# Mutating a nanobody against the regulatory protein Spx

Our target was the regulatory protein Spx from Rhodobacterales: MKLYGLKTCDTCRKALTNLKNLGFDVEFVDIRADPLPQADLERFAEAFGDDLLNRRSTTWRGLSEDQRQMPPVQLVATYPAVMKRPVIERGDQLYLGWSSQVQARIT

Our starting binder was this nanobody: QLQLVESGGGLVQAGGSMRLSCAASGTFSINLMGWHRQAPGKQRELVAKIFSGYTKYDDSVKGRFTISRDNTKNTVYLQMNSLKVEDTAVYYCAALVSDGAADRYWGQGTQVTVSS

Here is the predicted structure of the unmutated complex.
Amino acid sequence: MKLYGLKTCDTCRKALTNLKNLGFDVEFVDIRADPLPQADLERFAEAFGDDLLNRRSTTWRGLSEDQRQMPPVQLVATYPAVMKRPVIERGDQLYLGWSSQVQARIT
Amino acid sequence: QLQLVESGGGLVQAGGSMRLSCAASGTFSINLMGWHRQAPGKQRELVAKIFSGYTKYDDSVKGRFTISRDNTKNTVYLQMNSLKVEDTAVYYCAALVSDGAADRYWGQGTQVTVSS
């Protein structure tokens, strides 16, 4: 199981702790330190679409109108902090965030 | 539940053209739509997919098939030109939907038969 996020993300830490307590072997992937390959960005954008983008982030709010029109793959590749976190991968399954609905599906 | 309804299949002569349509029903936000096909005795394989203005094609159909999407109708199309007997298959519409967990949905399929 992989959890993609940032070290400063409270939701990422909460999800990681909960998954480990449930007995999952969870690898944390810091997307700022280890930029995602194009193929992974494509898989995430295809799964979640525009919902992958955190439009409330400071990074998003600092973008120009032209920059905000970029495809999600290019946006996250250029500005990793605009990606919603965590993205959780278990085999072929992908999950976005740590809502009660995500928790019910993953556990 | 998301329902996918394919239409436009049938019999066509080699060298001919055909257009498939797939309409999605429901209130889901659909991120990825595409077409897969399954020939008798073979595994289901990707034909084409479309997402956020970019497209990808299997090498065997590049230059002959064009995928397009009408976002206002949640409908995906497959324009098939220069059809070959080897294109004979059941064509399945696919959609990738997320409400936090990514789920793939399939249509029932439409038969495309290319006669020589």

Let us begin with the site, numbering each chain sequentially rather than by an antibody scheme. One target helix offered the acidic Glu42 and Glu46 beside the nonpolar Ala45, Ala47 and Phe48, and the binder's CDR1 and CDR2 loops gathered there. CDR3 ran along the target strand from Leu94 to Leu96 and reached Gln101 and Arg105 on another target helix.

Every structure and outcome here was computed, with designs judged at their predicted interface, and nothing was measured. Each step made one mutation in the parent, meaning the best design up to then.

## Step 1: Asn31His

The Asn31His variant was compared with the parent, and its predicted binding was judged about equivalent. In CDR1, Asn31 had hydrogen-bonded to the backbone of target Ala47 and rested against Ala47 and Phe48. Histidine shifted along the target, bonding to the Phe48 backbone and touching Phe48 and Gly49. One backbone bond apparently stood in for another, and the parent kept asparagine.

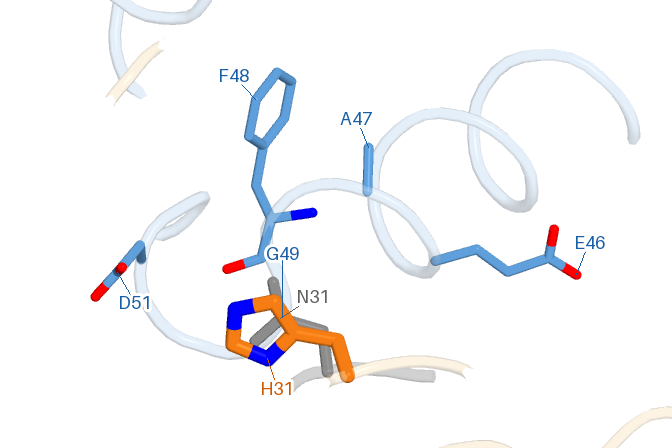
Asn31His is shown near target Ala47, Phe48 and Gly49, with the old side chain gray, the new one orange and target residues blue. The close-ups each come from a single predicted structure, whose polar contacts are dashed; only those that persist from model to model count as bonds in the text.

## Step 2: Asn31Asp

Asn31Asp was predicted to render the binder far less potent at binding the target. Where asparagine had bonded to the backbone of target Ala47, the aspartate variant could not be placed reliably. Aspartate has nearly the same shape, but it cannot donate that hydrogen bond and brings negative charge to an acidic neighborhood. Either could have mattered.

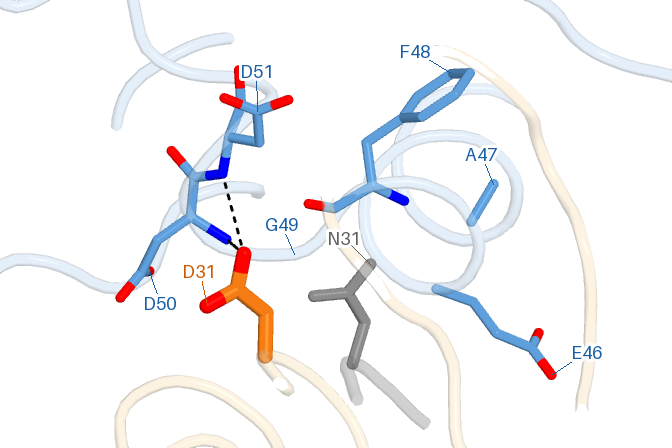
Asn31Asp is shown with target residues Glu46 through Asp51.

## Step 3: Leu96Gly

The computed effect of Leu96Gly on binding was favorable. The binder's Leu96, in CDR3, had leaned on target Glu46 and Ala47, whereas glycine made no lasting contact. The gains appeared in CDR2, where Ser52 met target Pro72 and Tyr54 met target Pro71 and Val73, although binder Phe51 left target Gly49. Removing bulk may have let the nanobody settle differently. Gly96 was carried forward.

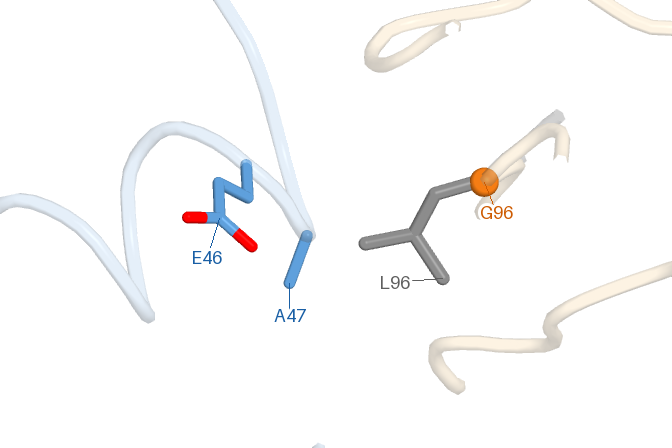
Binder mutation Leu96Gly is shown beside target Glu46 and Ala47.

## Step 4: Asn31Asp

When the new parent took on Asn31Asp, the result was a large predicted loss of binding. Asn31 had kept its bond to target Ala47 and now also touched Gly49, but aspartate again yielded no trustworthy arrangement. The change in CDR3 had not made an acid acceptable here.

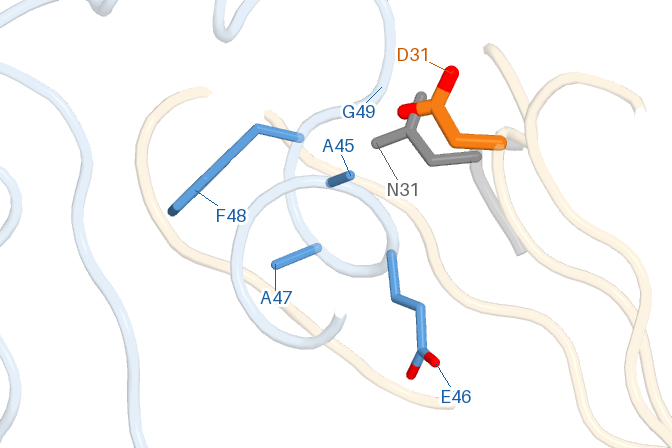
Asn31Asp is shown against target residues Ala45 through Gly49.

## Step 5: Tyr54Val

Tyr54Val gave essentially no change in predicted binding. The CDR2 tyrosine had lain against target Pro71 and Val73, while the shorter valine found no consistent partner. Those contacts therefore seemed to contribute little, a reminder that touching the target need not mean holding it. The parent retained Tyr54.

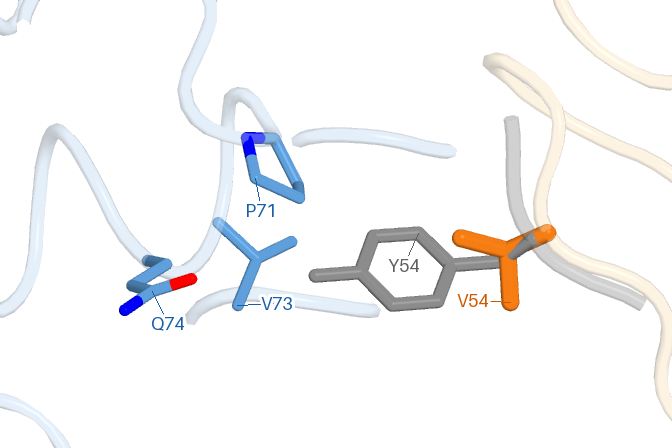
Tyr54Val is shown near target Pro71, Val73 and Gln74.

## Step 6: Phe51Leu

The modelled interaction between the target and the Phe51Leu variant suffered. In CDR2, Phe51 had spanned target Glu42, Ala45 and Glu46, but leucine reached only Ala45. Binder Ser52 and Tyr54 also lost their contacts with target Pro71 through Val73. A broad, flat ring probably covered this helix face better than a branched chain could.

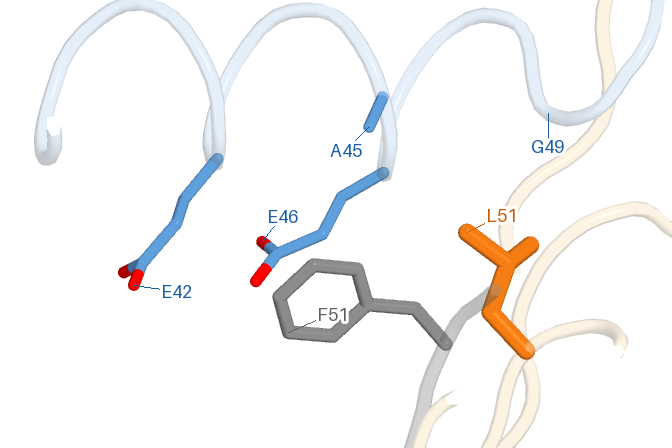
Phe51Leu is shown with target Glu42, Ala45, Glu46 and Gly49.

## Step 7: Ser98Tyr

Set against the parent, the Ser98Tyr variant was judged far worse in predicted binding. The small CDR3 serine had touched target Phe48. Tyrosine kept that contact, reached target Leu96 and hydrogen-bonded to its backbone, while the backbone of binder Asp99 gained a bond to target Arg105. However, the backbone bond between binder Gly100 and target Leu96 disappeared. The added contacts apparently could not repay that disruption.

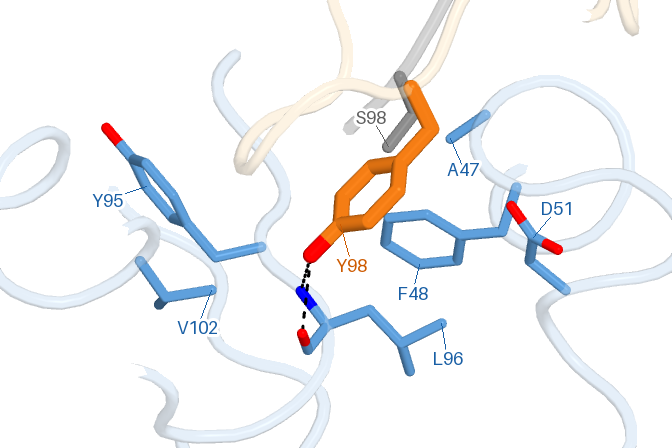
Ser98Tyr is shown among target Phe48, Tyr95, Leu96 and Val102.

## Step 8: Lys56Arg

Lys56Arg was predicted to make the nanobody a more potent binder than its parent. At this CDR2 position, both lysine and arginine formed a salt bridge with target Glu42, so the contacts alone did not explain the gain. Arginine's flat guanidinium group may have paired with the carboxylate in a better geometry. Arg56 joined Gly96 in the parent.

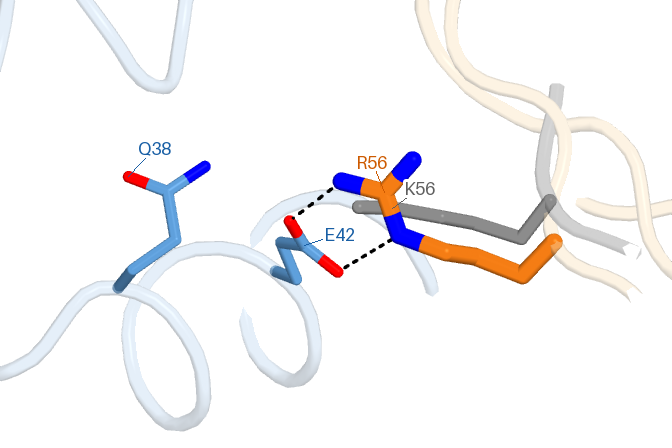
Lys56Arg is shown beside target Gln38 and Glu42.

## Step 9: Gly100His

The effect of Gly100His on computed binding was strongly detrimental. Gly100, in CDR3, had bonded backbone to backbone with target Leu96, and with histidine no dependable complex emerged. Glycine fits tight spaces and adopts backbone angles that other residues resist, and the loop may have needed either property.

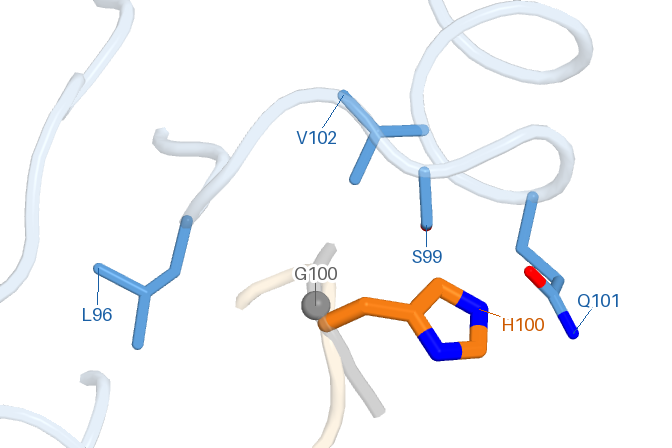
Gly100His is shown with target Leu96, Ser99, Gln101 and Val102.

## Step 10: Asn31Tyr

Giving the binder Asn31Tyr resulted in a large loss of predicted binding. Asparagine had nestled against target Ala47 through Gly49, while the tyrosine variant's position on the target remained uncertain. Tyrosine can donate a hydrogen bond, but its hydroxyl sits at the far end of a large ring, probably too far out to serve as asparagine or histidine had.

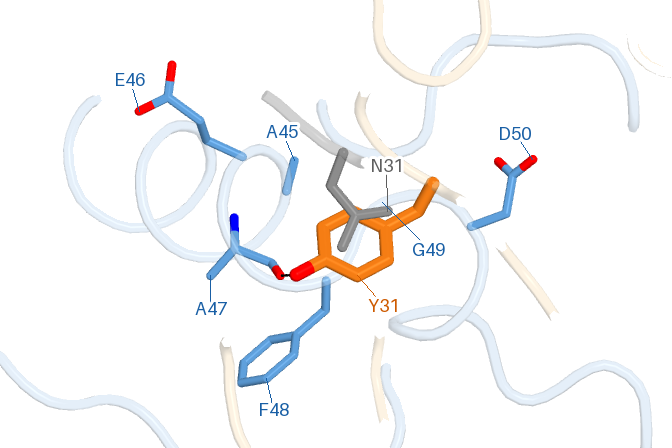
Asn31Tyr is shown alongside target residues Ala45 through Asp50.

## Step 11: Phe51Arg

Phe51Arg made a far worse binder, by prediction. Phenylalanine had covered target Glu42, Ala45 and Glu46, and arginine produced no convincing placement. A positive charge might look attractive between two glutamates, but the ring had probably been using their nonpolar stems and the alanine, a surface less suited to arginine.

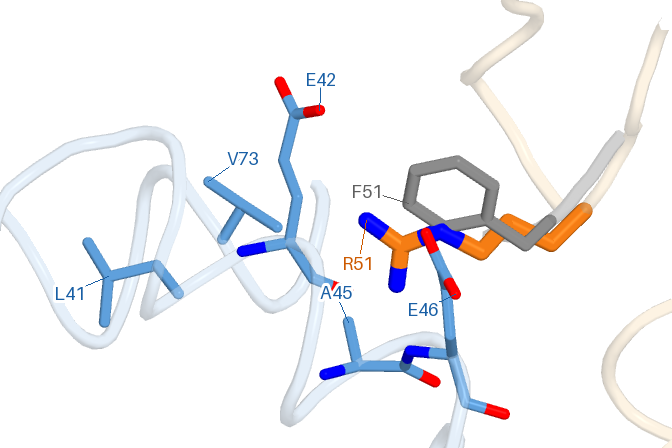
Phe51Arg, laid onto the earlier design's pose, is shown with target Leu41, Glu42, Ala45, Glu46 and Val73.

## Step 12: Arg56Leu

The predicted interaction between the target and the Arg56Leu variant suffered badly. The salt bridge from binder Arg56 to target Glu42 vanished, and leucine made no stable contact in its place. Taken with the lysine comparison, this suggested that the position needed both reach and positive charge.

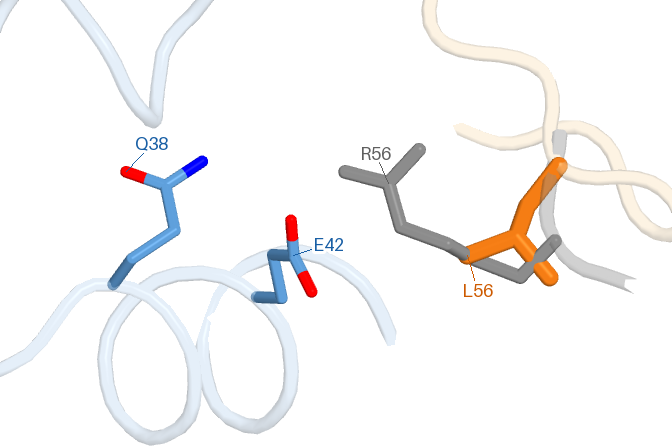
Arg56Leu is shown near target Gln38 and Glu42.

## Step 13: Asn31Glu

The Asn31Glu variant was weighed against the parent, and its computed binding was far worse. Glutamate still touched target Phe48 and Gly49 but lacked the bond to the Ala47 backbone. Farther off, binder Ala102 stopped resting on target Leu94, and binder Arg104 lost a salt bridge it had been making with target Glu46. As with aspartate, an acid seemed unable to replace a hydrogen-bond donor.

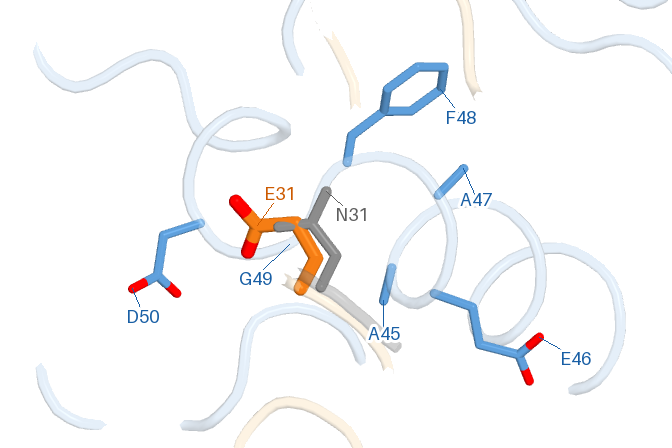
Asn31Glu is shown with target residues Ala45 through Asp50.

## Step 14: Lys49Asn

Lys49Asn was expected to leave the binder far less potent at binding the target. In CDR2, Lys49 had pressed against target Glu46 and formed a salt bridge with it, whereas asparagine only grazed it.

The surrounding contacts rearranged. Binder Ser52 and Tyr54 gained hydrogen bonds to target Asp50 and Glu42, respectively, and binder Arg56 bridged to Glu46. Meanwhile, the binder lost Asn31's bond to target Ala47, Phe51's contact with target Glu42 and Arg104's bridge to target Glu46. The lysine had plausibly been holding the whole arrangement in register.

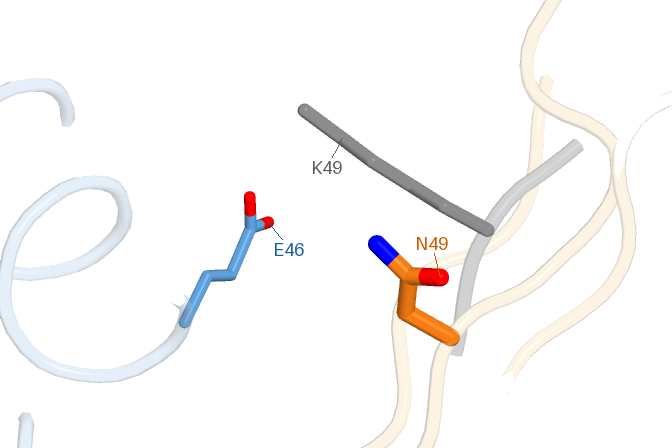
Lys49Asn is shown beside target Glu46.

## Step 15: Phe51Tyr

The modelled effect of Phe51Tyr on binding was detrimental. Tyrosine stayed on target Ala45 and Glu46 but gave up Glu42, and binder Leu32 lost touch with target Glu46. The extra hydroxyl may have nudged the ring out of place, so an aromatic side chain alone seemed insufficient.

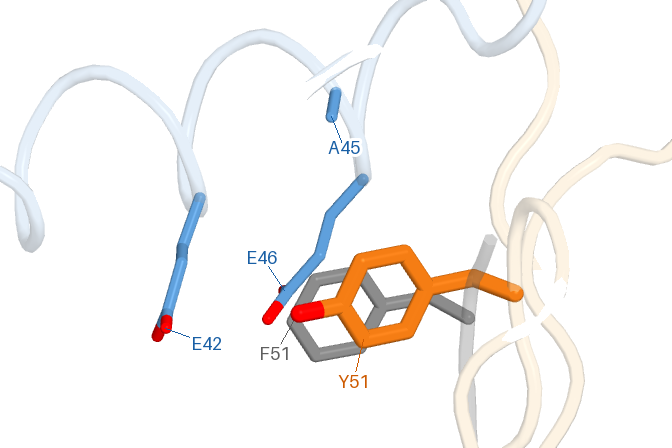
Phe51Tyr is shown against target Glu42, Ala45 and Glu46.

## Step 16: Ser98Tyr

When the parent carrying Arg56 took on Ser98Tyr, the result was again a large predicted loss of binding. Tyrosine kept serine's contact with target Phe48, added Tyr95 and bonded to the target's Leu96 backbone. Binder Asp99 again gained a backbone bond to target Arg105, but binder Ala101 came away from that arginine. Gly100 once more lost its bond to target Leu96, strengthening the suspicion that bulk here disturbed the pairing of CDR3 with the strand.

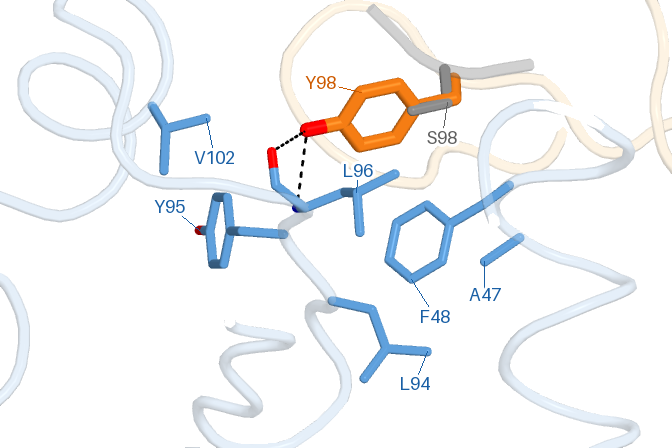
Ser98Tyr is shown with target Phe48, Leu94, Tyr95 and Leu96.

## Step 17: Gly100Met

Gly100Met gave a far worse predicted binder. Glycine's backbone had been bonded to target Leu96, whereas the methionine variant had no well-defined binding mode. A flexible, nonpolar chain had now fared as poorly as a polar ring, pointing to the loss of glycine itself as the likely problem.

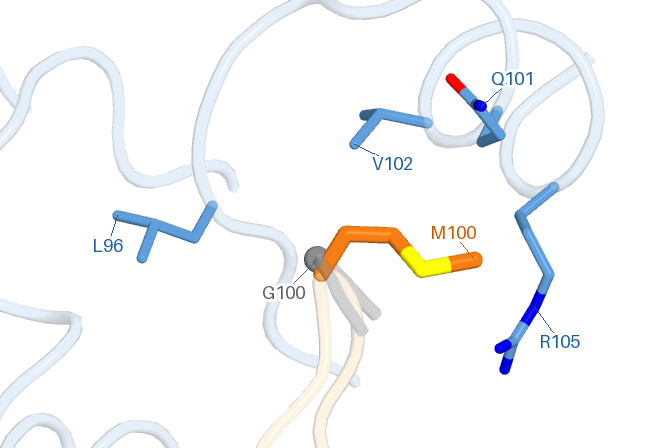
Gly100Met is shown near target Leu96, Gln101, Val102 and Arg105.

## Step 18: Leu32Met

The computed interaction between the target and the Leu32Met variant benefited. Both side chains rested on target Glu46 from CDR1, and the only other change was that binder Phe51 lost contact with target Ala45. The contacts did not explain the improvement, although the unbranched methionine may have fitted the glutamate more comfortably. Met32 was kept.

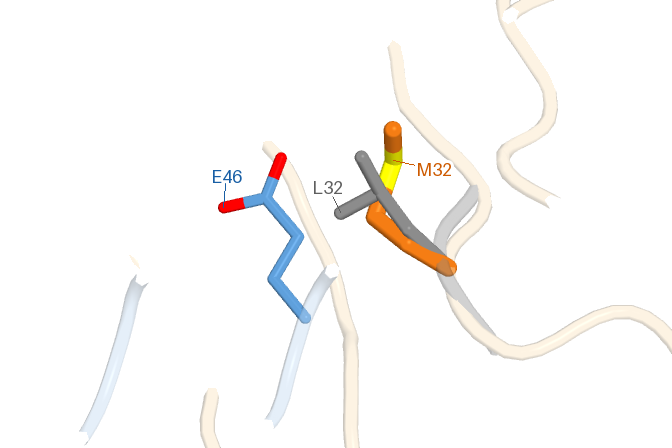
Leu32Met is shown beside target Glu46.

## Leu32Met + Lys56Arg + Leu96Gly

The best design overall combined Leu32Met + Lys56Arg + Leu96Gly. Its predicted binding was far better than the starting nanobody's, and its interface was modelled with confidence.

Its sequence was: QLQLVESGGGLVQAGGSMRLSCAASGTFSINMMGWHRQAPGKQRELVAKIFSGYTRYDDSVKGRFTISRDNTKNTVYLQMNSLKVEDTAVYYCAAGVSDGAADRYWGQGTQVTVSS

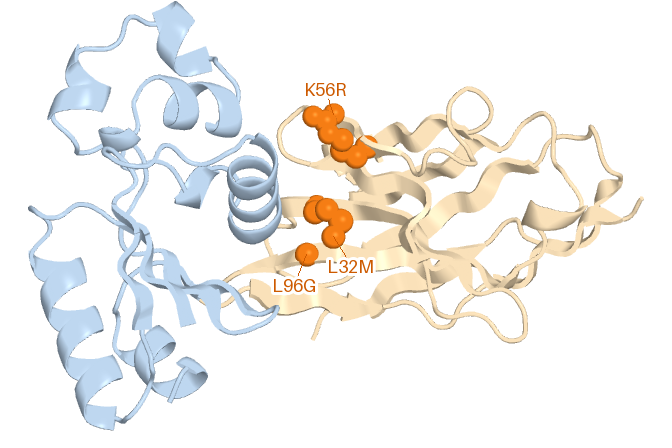
The whole final complex is shown with the target pale blue, the binder pale orange and the side chains that differ from the start as orange spheres.

So what did this target want? At its acidic helix, the predictions favored long, positive binder side chains, with Lys49 facing target Glu46 and arginine, ahead of lysine, at position 56 facing target Glu42. They also favored nonpolar cover for those glutamates, from phenylalanine at binder position 51 and methionine at 32. At binder position 31, they favored a modestly sized donor to the target backbone, either asparagine or histidine.

In CDR3, the predictions favored small residues: glycine at 96, serine at 98 and glycine at 100. The backbones of binder Gly100 and Ala102 paired with target Leu96 and Leu94. Binder Asp99 and Asp103 bridged to target Arg105, and binder Arg104 to target Glu46, although no step tested those charges. Binder Tyr54, by contrast, could become valine with little predicted effect.

The predictions argued against acids or tyrosine at binder position 31, uncharged replacements at 49 or 56, leucine, tyrosine or arginine at 51, and bulk at 98 or 100. Above all, they favored preserving the salt bridges and the backbone pairing over adding new contacts at their expense.